# A Helical Minibinder for an Anti-Sigma Factor Antagonist

The target, an anti-sigma factor antagonist: MDLTLATRDADGKTIVAVGGEIDVYTAPKLRDKITELVAAGVYDLVIDMEAVEFLDSTGLGVLVGGLKKVRAHDGSLHLVCTQDRLLKIFRITGLAKVFVIHQSADDALAAT

The starting design, a 76-residue minibinder: SKLFTDEQVEELFKELEKYEGQPKEVGKKIIEFLGRLKIKENKEELKEFKEIIENLPEEDVKDFIDLLLDEIEKNR

This is the structural model for those sequences.
Amino acid sequence: MDLTLATRDADGKTIVAVGGEIDVYTAPKLRDKITELVAAGVYDLVIDMEAVEFLDSTGLGVLVGGLKKVRAHDGSLHLVCTQDRLLKIFRITGLAKVFVIHQSADDALAAT
Amino acid sequence: SKLFTDEQVEELFKELEKYEGQPKEVGKKIIEFLGRLKIKENKEELKEFKEIIENLPEEDVKDFIDLLLDEIEKNR
């Protein structure tokens, strides 16, 4: 399955809209995108996962690494996710307490 | 009112000292610690958690562990 990535800037944040499957074959594309953004000085990210169909440990690793990377620059990485099966993964790993997870991109942009 | 007592967290960190430089072993100890707090109701979730950690890419394990330890520390 292909991974789609689309970026847009809004309210001092960059939203990365992710679609498709995030697995061992596609996760490098998302990791490269986050690395490019941080290298360009973008440290406040919103990863919009509403179109994500699948997430495994490799995809979790990308999100974890991205959060650590932006935090090293006093930035933030928030998620948009309403899918119960993905939210379960964040709950059972404890990452639901680590990530700020919003129900919409508008909510993520309103956060300070 | 806190999720963890100071005694519980100090016991965890003392145990983790045995595994300096071994992030996957540290992860196993954190899983065991969390399991002691929820063992009755969440055995299937603990198994899923273990599988997720075991399949985490090696380069991400330390970052994951660091984030979890920071959360545990904040909630003591």

The site was largely helical. Target Val64, Leu67, Ile92, Thr93, Leu95 and Val98 offered a mostly nonpolar surface, accompanied by the positive charges of target Arg31, Lys68 and Lys88. The binder met it with its third and fourth helices and the loop between them.

All structures and outcomes described here came from computation, and none was measured in an experiment. Every mutation was made in the binder. Each variant was built from, and compared with, the best design so far, called the working design.

## Ile52Ser/Glu71Tyr

The binder was changed by Ile52Ser/Glu71Tyr, and a large impairment of binding was predicted. In helix 3, Ile52 had rested against target Ile92 and Thr93, while Glu71 in helix 4 had met target Lys97 and Val98. The variant could not be placed reliably. Serine may have sacrificed nonpolar packing, although tyrosine could also have contributed.

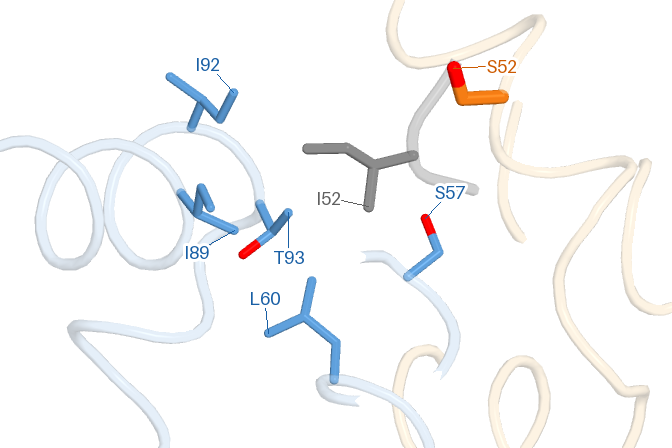
Ile52Ser overlaid on the earlier pose, with the old side chain gray, the new one orange, and target Ser57, Leu60, Ile89, Ile92 and Thr93 blue. Throughout, dashed lines are the polar contacts of just the one model drawn; a bond that most other predictions lack is treated as absent in the text.

## Leu56Gln/Asp60Tyr

With Leu56Gln/Asp60Tyr introduced, predicted affinity fell sharply. Loop residue Leu56 had touched target Ser57, and Asp60 in helix 4 had formed a salt bridge with target Arg31. No dependable binding geometry emerged, perhaps partly because neutral tyrosine cannot preserve that charge pair.

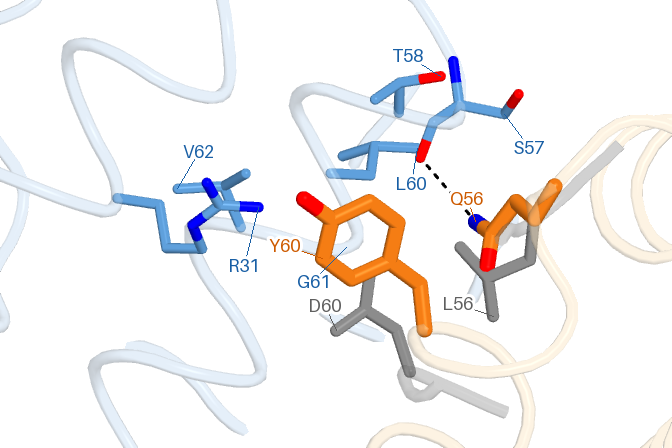
Leu56Gln/Asp60Tyr near target Arg31, Ser57, Thr58 and Gly61.

## Phe64Arg/Glu71Pro

Phe64Arg/Glu71Pro was evaluated for binding, and the prediction was strongly unfavorable. Phe64 had lain against target Val64, Thr93 and Leu95, but the new contacts were uncertain. Either mutation could have disrupted helix 4: arginine brings charge to a nonpolar face, and proline interrupts helical hydrogen bonding.

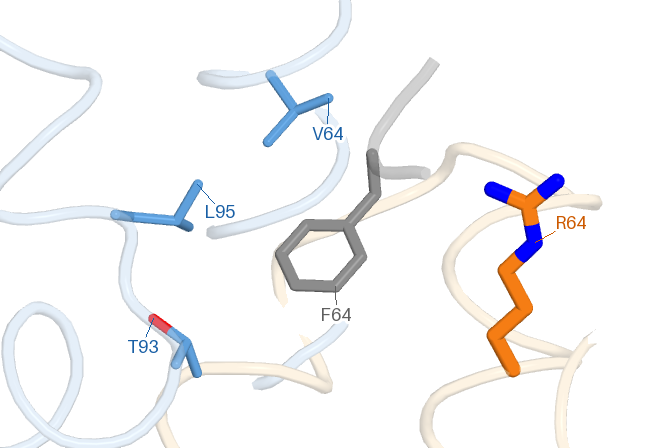
Phe64Arg overlaid on the earlier pose, with target Val64, Thr93 and Leu95.

## Ile52Val

The single mutation Ile52Val brought a severe loss of predicted binding, and no convincing complex was obtained. Valine retains the branched, nonpolar character of isoleucine but is one carbon smaller. This suggested that the starting design needed the full reach of Ile52 toward target Ile92 and Thr93.

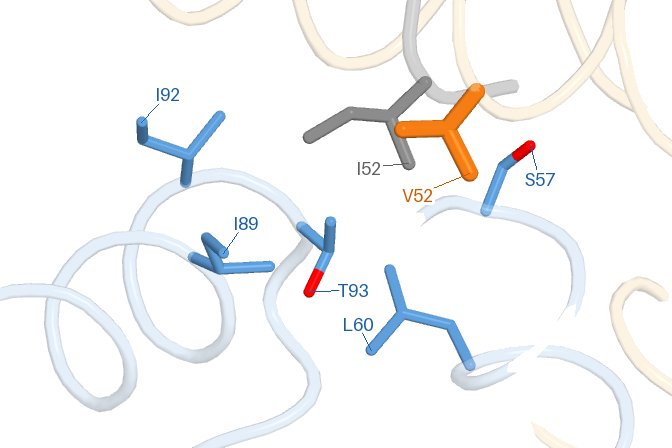
Ile52Val beside target Ser57, Leu60, Ile89, Ile92 and Thr93.

## Asp63Phe/Leu67Ala

With Asp63Phe/Leu67Ala in place, modelled affinity dropped steeply. Both positions lay in helix 4, where Asp63 had contacted target Lys68, and binder Leu67 had nestled among target Val64, Leu67, Lys68 and Val98. The variant's placement was unresolved, but alanine plausibly left that patch underfilled.

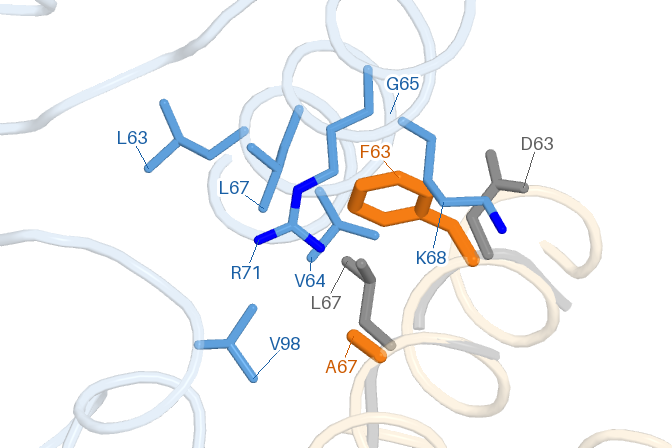
Asp63Phe/Leu67Ala overlaid on the earlier pose, with target Val64, Leu67, Lys68 and Val98.

## Phe49Gly

Phe49Gly was assessed, and its predicted effect on binding was favorable. The ring had extended from helix 3 onto target Ile92 and Thr93, whereas glycine only grazed Ile92. In helix 2, binder Ile31 now reached target Thr93, and binder Leu34 reached target Lys97. Removing the ring may have made room for this approach, outweighing a new proximity between the like charges of binder Lys62 and target Lys68. This variant became the working design.

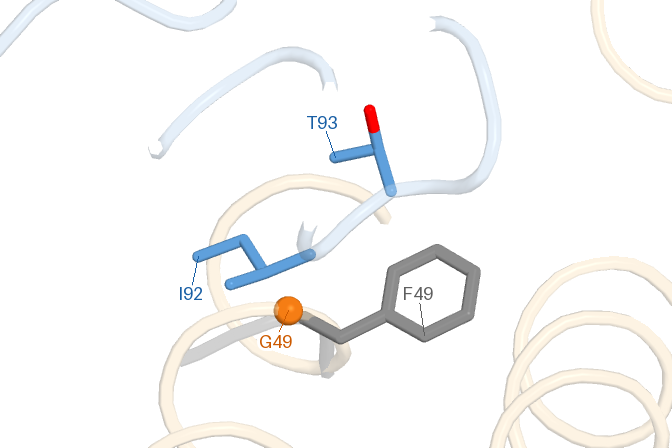
Phe49Gly opposite target Ile92 and Thr93.

## Ile31His/Asp63Tyr

The working design was changed by Ile31His/Asp63Tyr, and computed binding suffered greatly. Histidine traded packing against target Thr93 for a hydrogen bond to the backbone of target Ile92. Tyrosine lay against target Gly65 and Lys68 but gave up the salt bridge that Asp63 now made with that lysine. The new contacts apparently did not repay the losses.

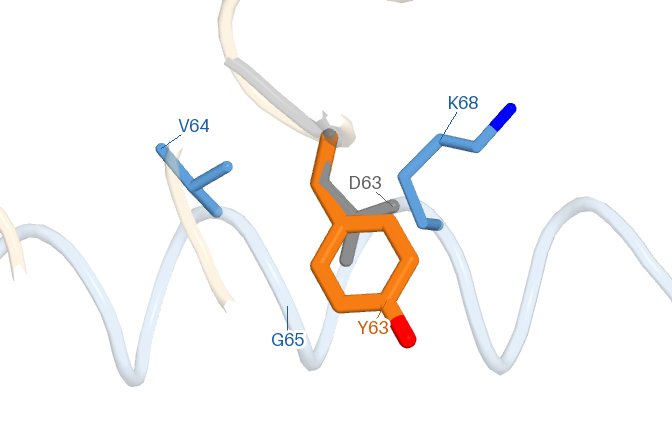
Asp63Tyr with target Val64, Gly65 and Lys68.

## Ile53Tyr/Glu59Gly

With Ile53Tyr/Glu59Gly introduced, expected affinity fell far below that of the working design. Ile53 had only brushed target Thr93, as Glu59 had target Arg31, and the variant had no reliable placement. Such faint contacts did not explain the loss. Crowding by tyrosine or loosening of helix 4 by glycine remained possibilities.

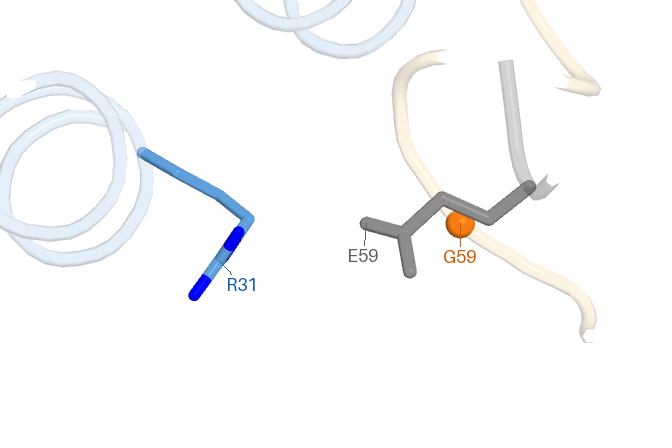
Glu59Gly and target Arg31.

## Leu34Ile/Glu45Arg

Leu34Ile/Glu45Arg was predicted to be highly unfavorable for binding. Position 34 kept its contact with target Lys97. In helix 3, however, Glu45 had formed a salt bridge with target Arg91, and its replacement set two positive charges together. Repulsion was the likelier cause, although it was not tested separately.

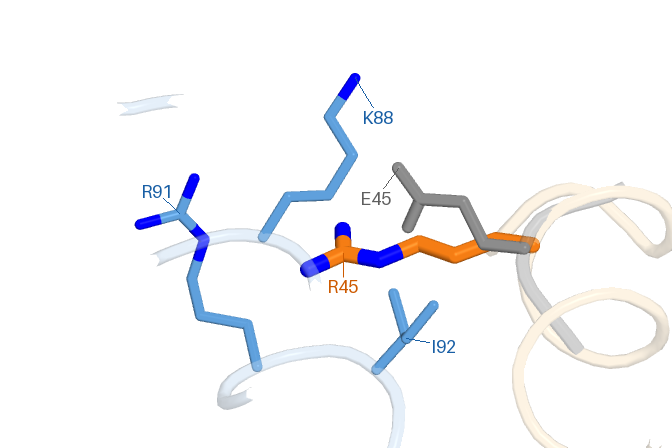
Glu45Arg near target Lys88, Arg91 and Ile92.

## Asp63Val/Lys74Ala

The binder received Asp63Val/Lys74Ala, with no net effect on predicted binding. Valine lost the salt bridge to target Lys68 but packed against that residue and target Val64. Alanine removed a positive charge from helix 4 near target Arg71. Gains and losses may have cancelled, and neither mutation was kept.

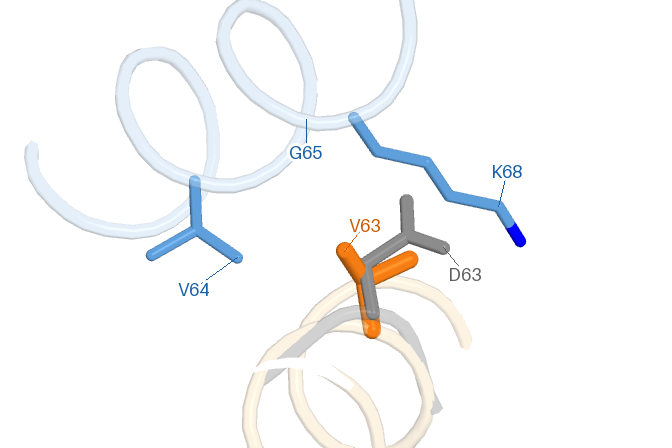
Asp63Val with target Val64, Gly65 and Lys68.

## Glu59Asp

With Glu59Asp introduced, modelled affinity held steady. The shorter acid lost a glancing contact with target Arg31, which suggested that this contact had contributed little. The working design was unchanged.

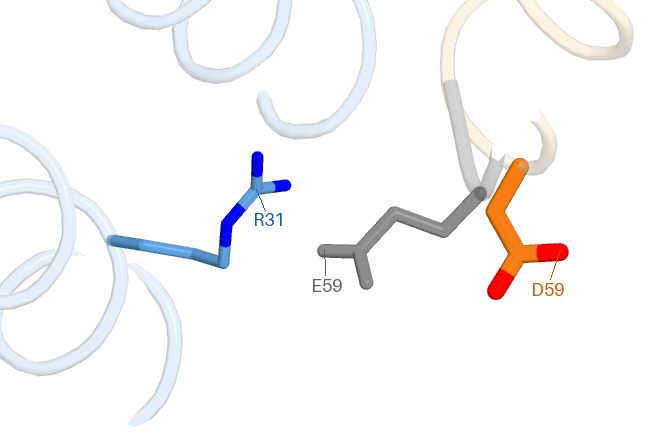
Glu59Asp and target Arg31.

## Leu56Gln/Phe64Leu

Leu56Gln/Phe64Leu was evaluated, and the computed effect on binding was very unfavorable. Glutamine added a hydrogen bond to the backbone of target Ser57, but binder Ile52 lost its own backbone hydrogen bond to that serine. Leu64 reached only target Leu95, where phenylalanine had also covered target Val64 and Thr93. Either the altered loop or the reduced packing could have been responsible.

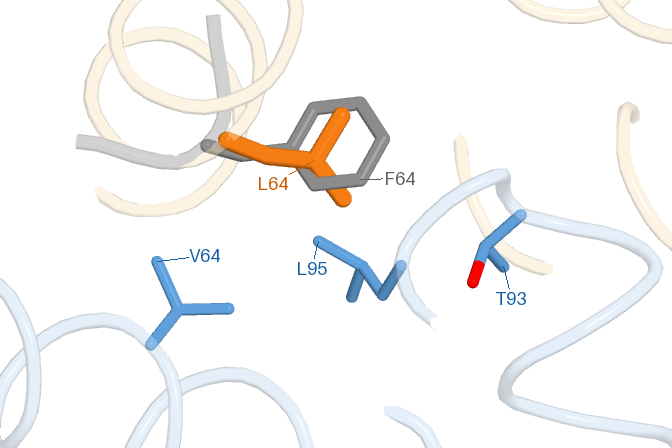
Phe64Leu beside target Val64, Thr93 and Leu95.

## Glu41Leu/Glu71Phe

The binder was changed by Glu41Leu/Glu71Phe, and a large enhancement of binding was predicted. Loop residue Glu41 had made no lasting contact, whereas leucine settled against target Ile92. Phe71 retained the contact with target Lys97 but not that with target Val98. Replacing acids with nonpolar groups may have made the interface easier to shield from water, though their separate contributions were unknown. Both mutations joined Phe49Gly in the working design.

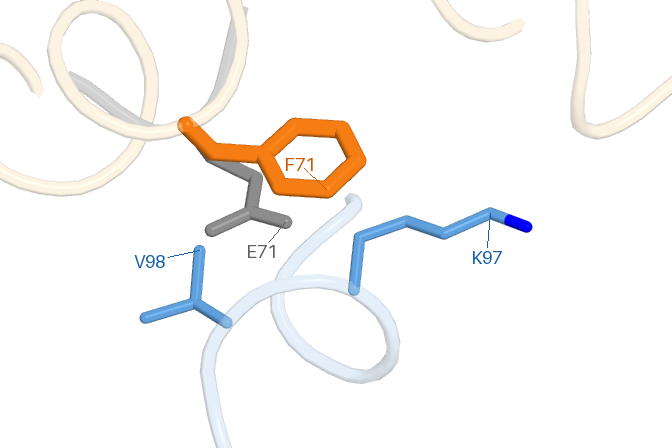
Glu71Phe near target Lys97 and Val98.

## Gly49Ala/Leu68Gln

With Gly49Ala/Leu68Gln in place, predicted affinity stayed about level. Alanine made firmer contact with target Ile92 than glycine had. In helix 4, glutamine exchanged the packing of Leu68 against target Gly94 and Val98 for a hydrogen bond to the backbone of target Thr93. The pair appeared tolerated but was not carried forward.

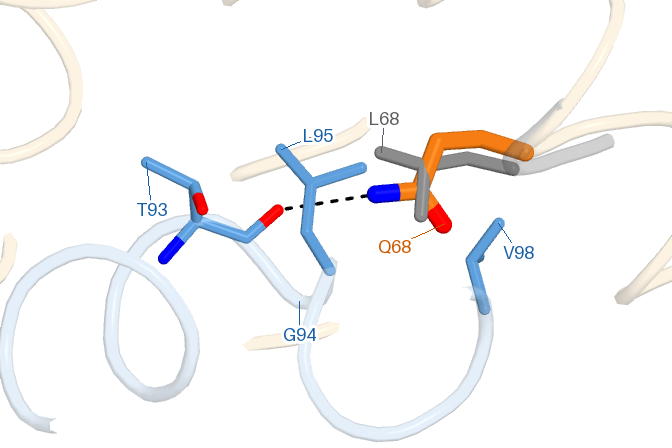
Leu68Gln with target Thr93, Gly94, Leu95 and Val98.

## Ile31Gln

Ile31Gln was examined alone, and the prediction for binding was strongly unfavorable. Like histidine earlier, glutamine replaced packing against target Thr93 with a hydrogen bond to the backbone of target Ile92. Binder Leu68 also lost touch with target Gly94 and Val98. Despite new contacts elsewhere, the result implied that position 31 was better served by nonpolar packing.

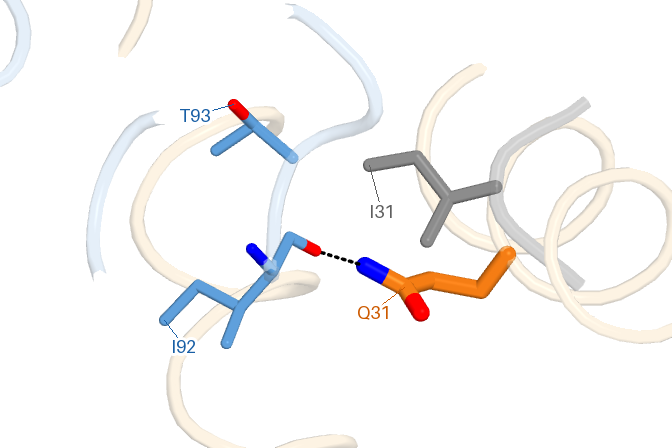
Ile31Gln opposite target Ile92 and Thr93.

## Ile31His/Glu48Ser

The mutations Ile31His/Glu48Ser greatly impaired modelled binding. The binder shifted, and histidine met target Lys97 instead of target Thr93. In helix 3, serine preserved neither the salt bridge of Glu48 to target Lys88 nor its contact with target Ile92. Both original residues may have helped hold the binder in position.

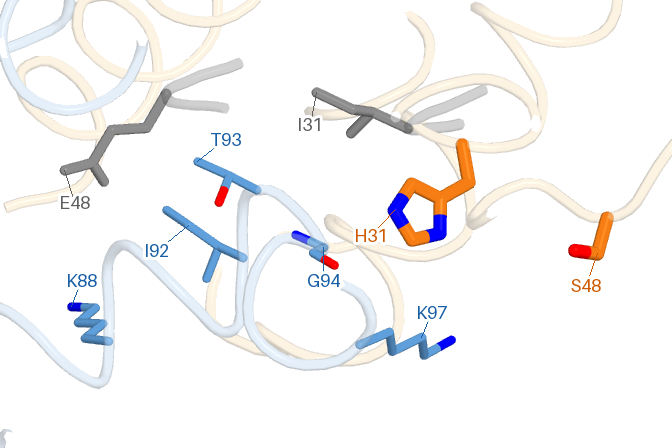
Ile31His/Glu48Ser with target Lys88, Ile92, Thr93 and Lys97.

## Gly49Leu/Asp63Trp

With Gly49Leu/Asp63Trp introduced, computed affinity fell sharply, and the binding geometry became uncertain. Leucine may have restored crowding near target Ile92 and Thr93, while bulky tryptophan could not sustain the salt bridge to target Lys68. The two effects could not be separated.

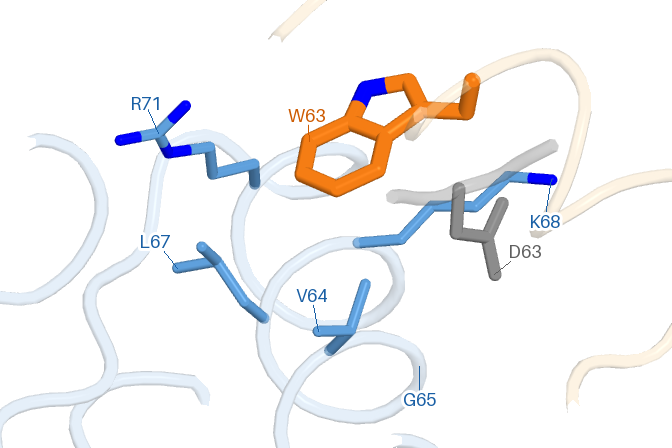
Asp63Trp near target Val64, Gly65, Leu67, Lys68 and Arg71.

## Lys38Ala/Leu56Met

Lys38Ala/Leu56Met was evaluated, and the predicted effect on binding was favorable. Leu56 had only skimmed target Ser57 and Gly61, whereas the longer, flexible methionine lay against target Leu60 and Gly61. In helix 2, Lys38 had lacked a stable partner, and alanine just brushed target Lys97. Better loop packing, less positive charge near a basic surface, or both may have helped. Both mutations were retained.

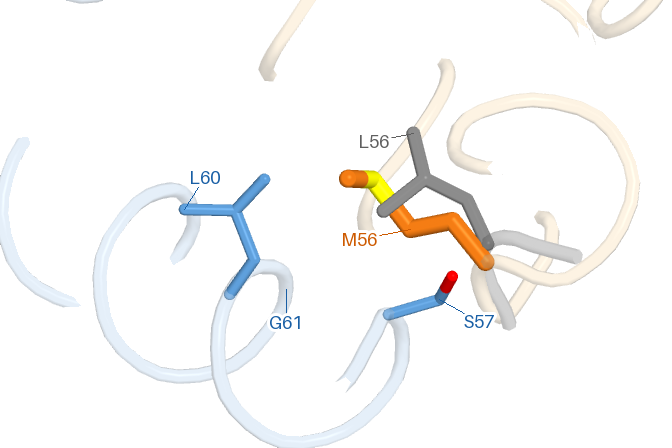
Leu56Met beside target Ser57, Leu60 and Gly61.

## Lys38Ala/Glu41Leu/Phe49Gly/Leu56Met/Glu71Phe

The best design overall combined these five mutations. It was predicted to bind far better than the starting design, and its interface was modelled with confidence.

Its sequence was: SKLFTDEQVEELFKELEKYEGQPKEVGKKIIEFLGRLAIKLNKEELKEGKEIIENMPEEDVKDFIDLLLDFIEKNR

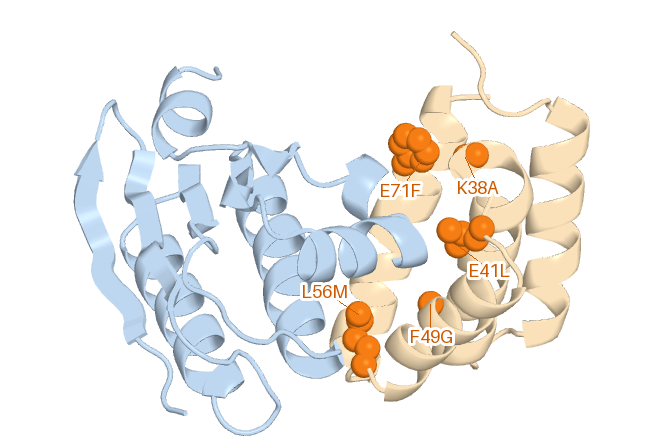
The whole final complex, with the target pale blue, the binder pale orange and the side chains that differ from the start shown as orange spheres.

## What the Target Wants from a Binder

The predictions favored nonpolar side chains around target Ile92 and Thr93, supplied by binder Ile31, Leu41 and Ile52, with a very small residue at binder position 49. Single mutations gave the clearest evidence at positions 31, 49 and 52. Binder Phe64, Leu67, Leu68 and Phe71 continued the nonpolar face along helix 4, and Met56 extended it to target Leu60 and Gly61.

Around this core, the favored design matched positive charges with acids. Binder Glu45 paired with target Arg91, binder Glu48 with target Lys88, binder Asp60 with target Arg31, and binder Asp63 and Asp66 with target Lys68. Valine at binder position 63 and glutamine at 68 were each tolerated in a double mutant.

The predictions argued against a polar residue at binder position 31, a shorter one at 52, or bulk at 49. Less certainly, because the mutations came in pairs, they disfavored losing the acids at 45, 48 and 60, placing aromatics at 63, replacing Phe64, trimming Leu67, and putting proline or glycine into helix 4.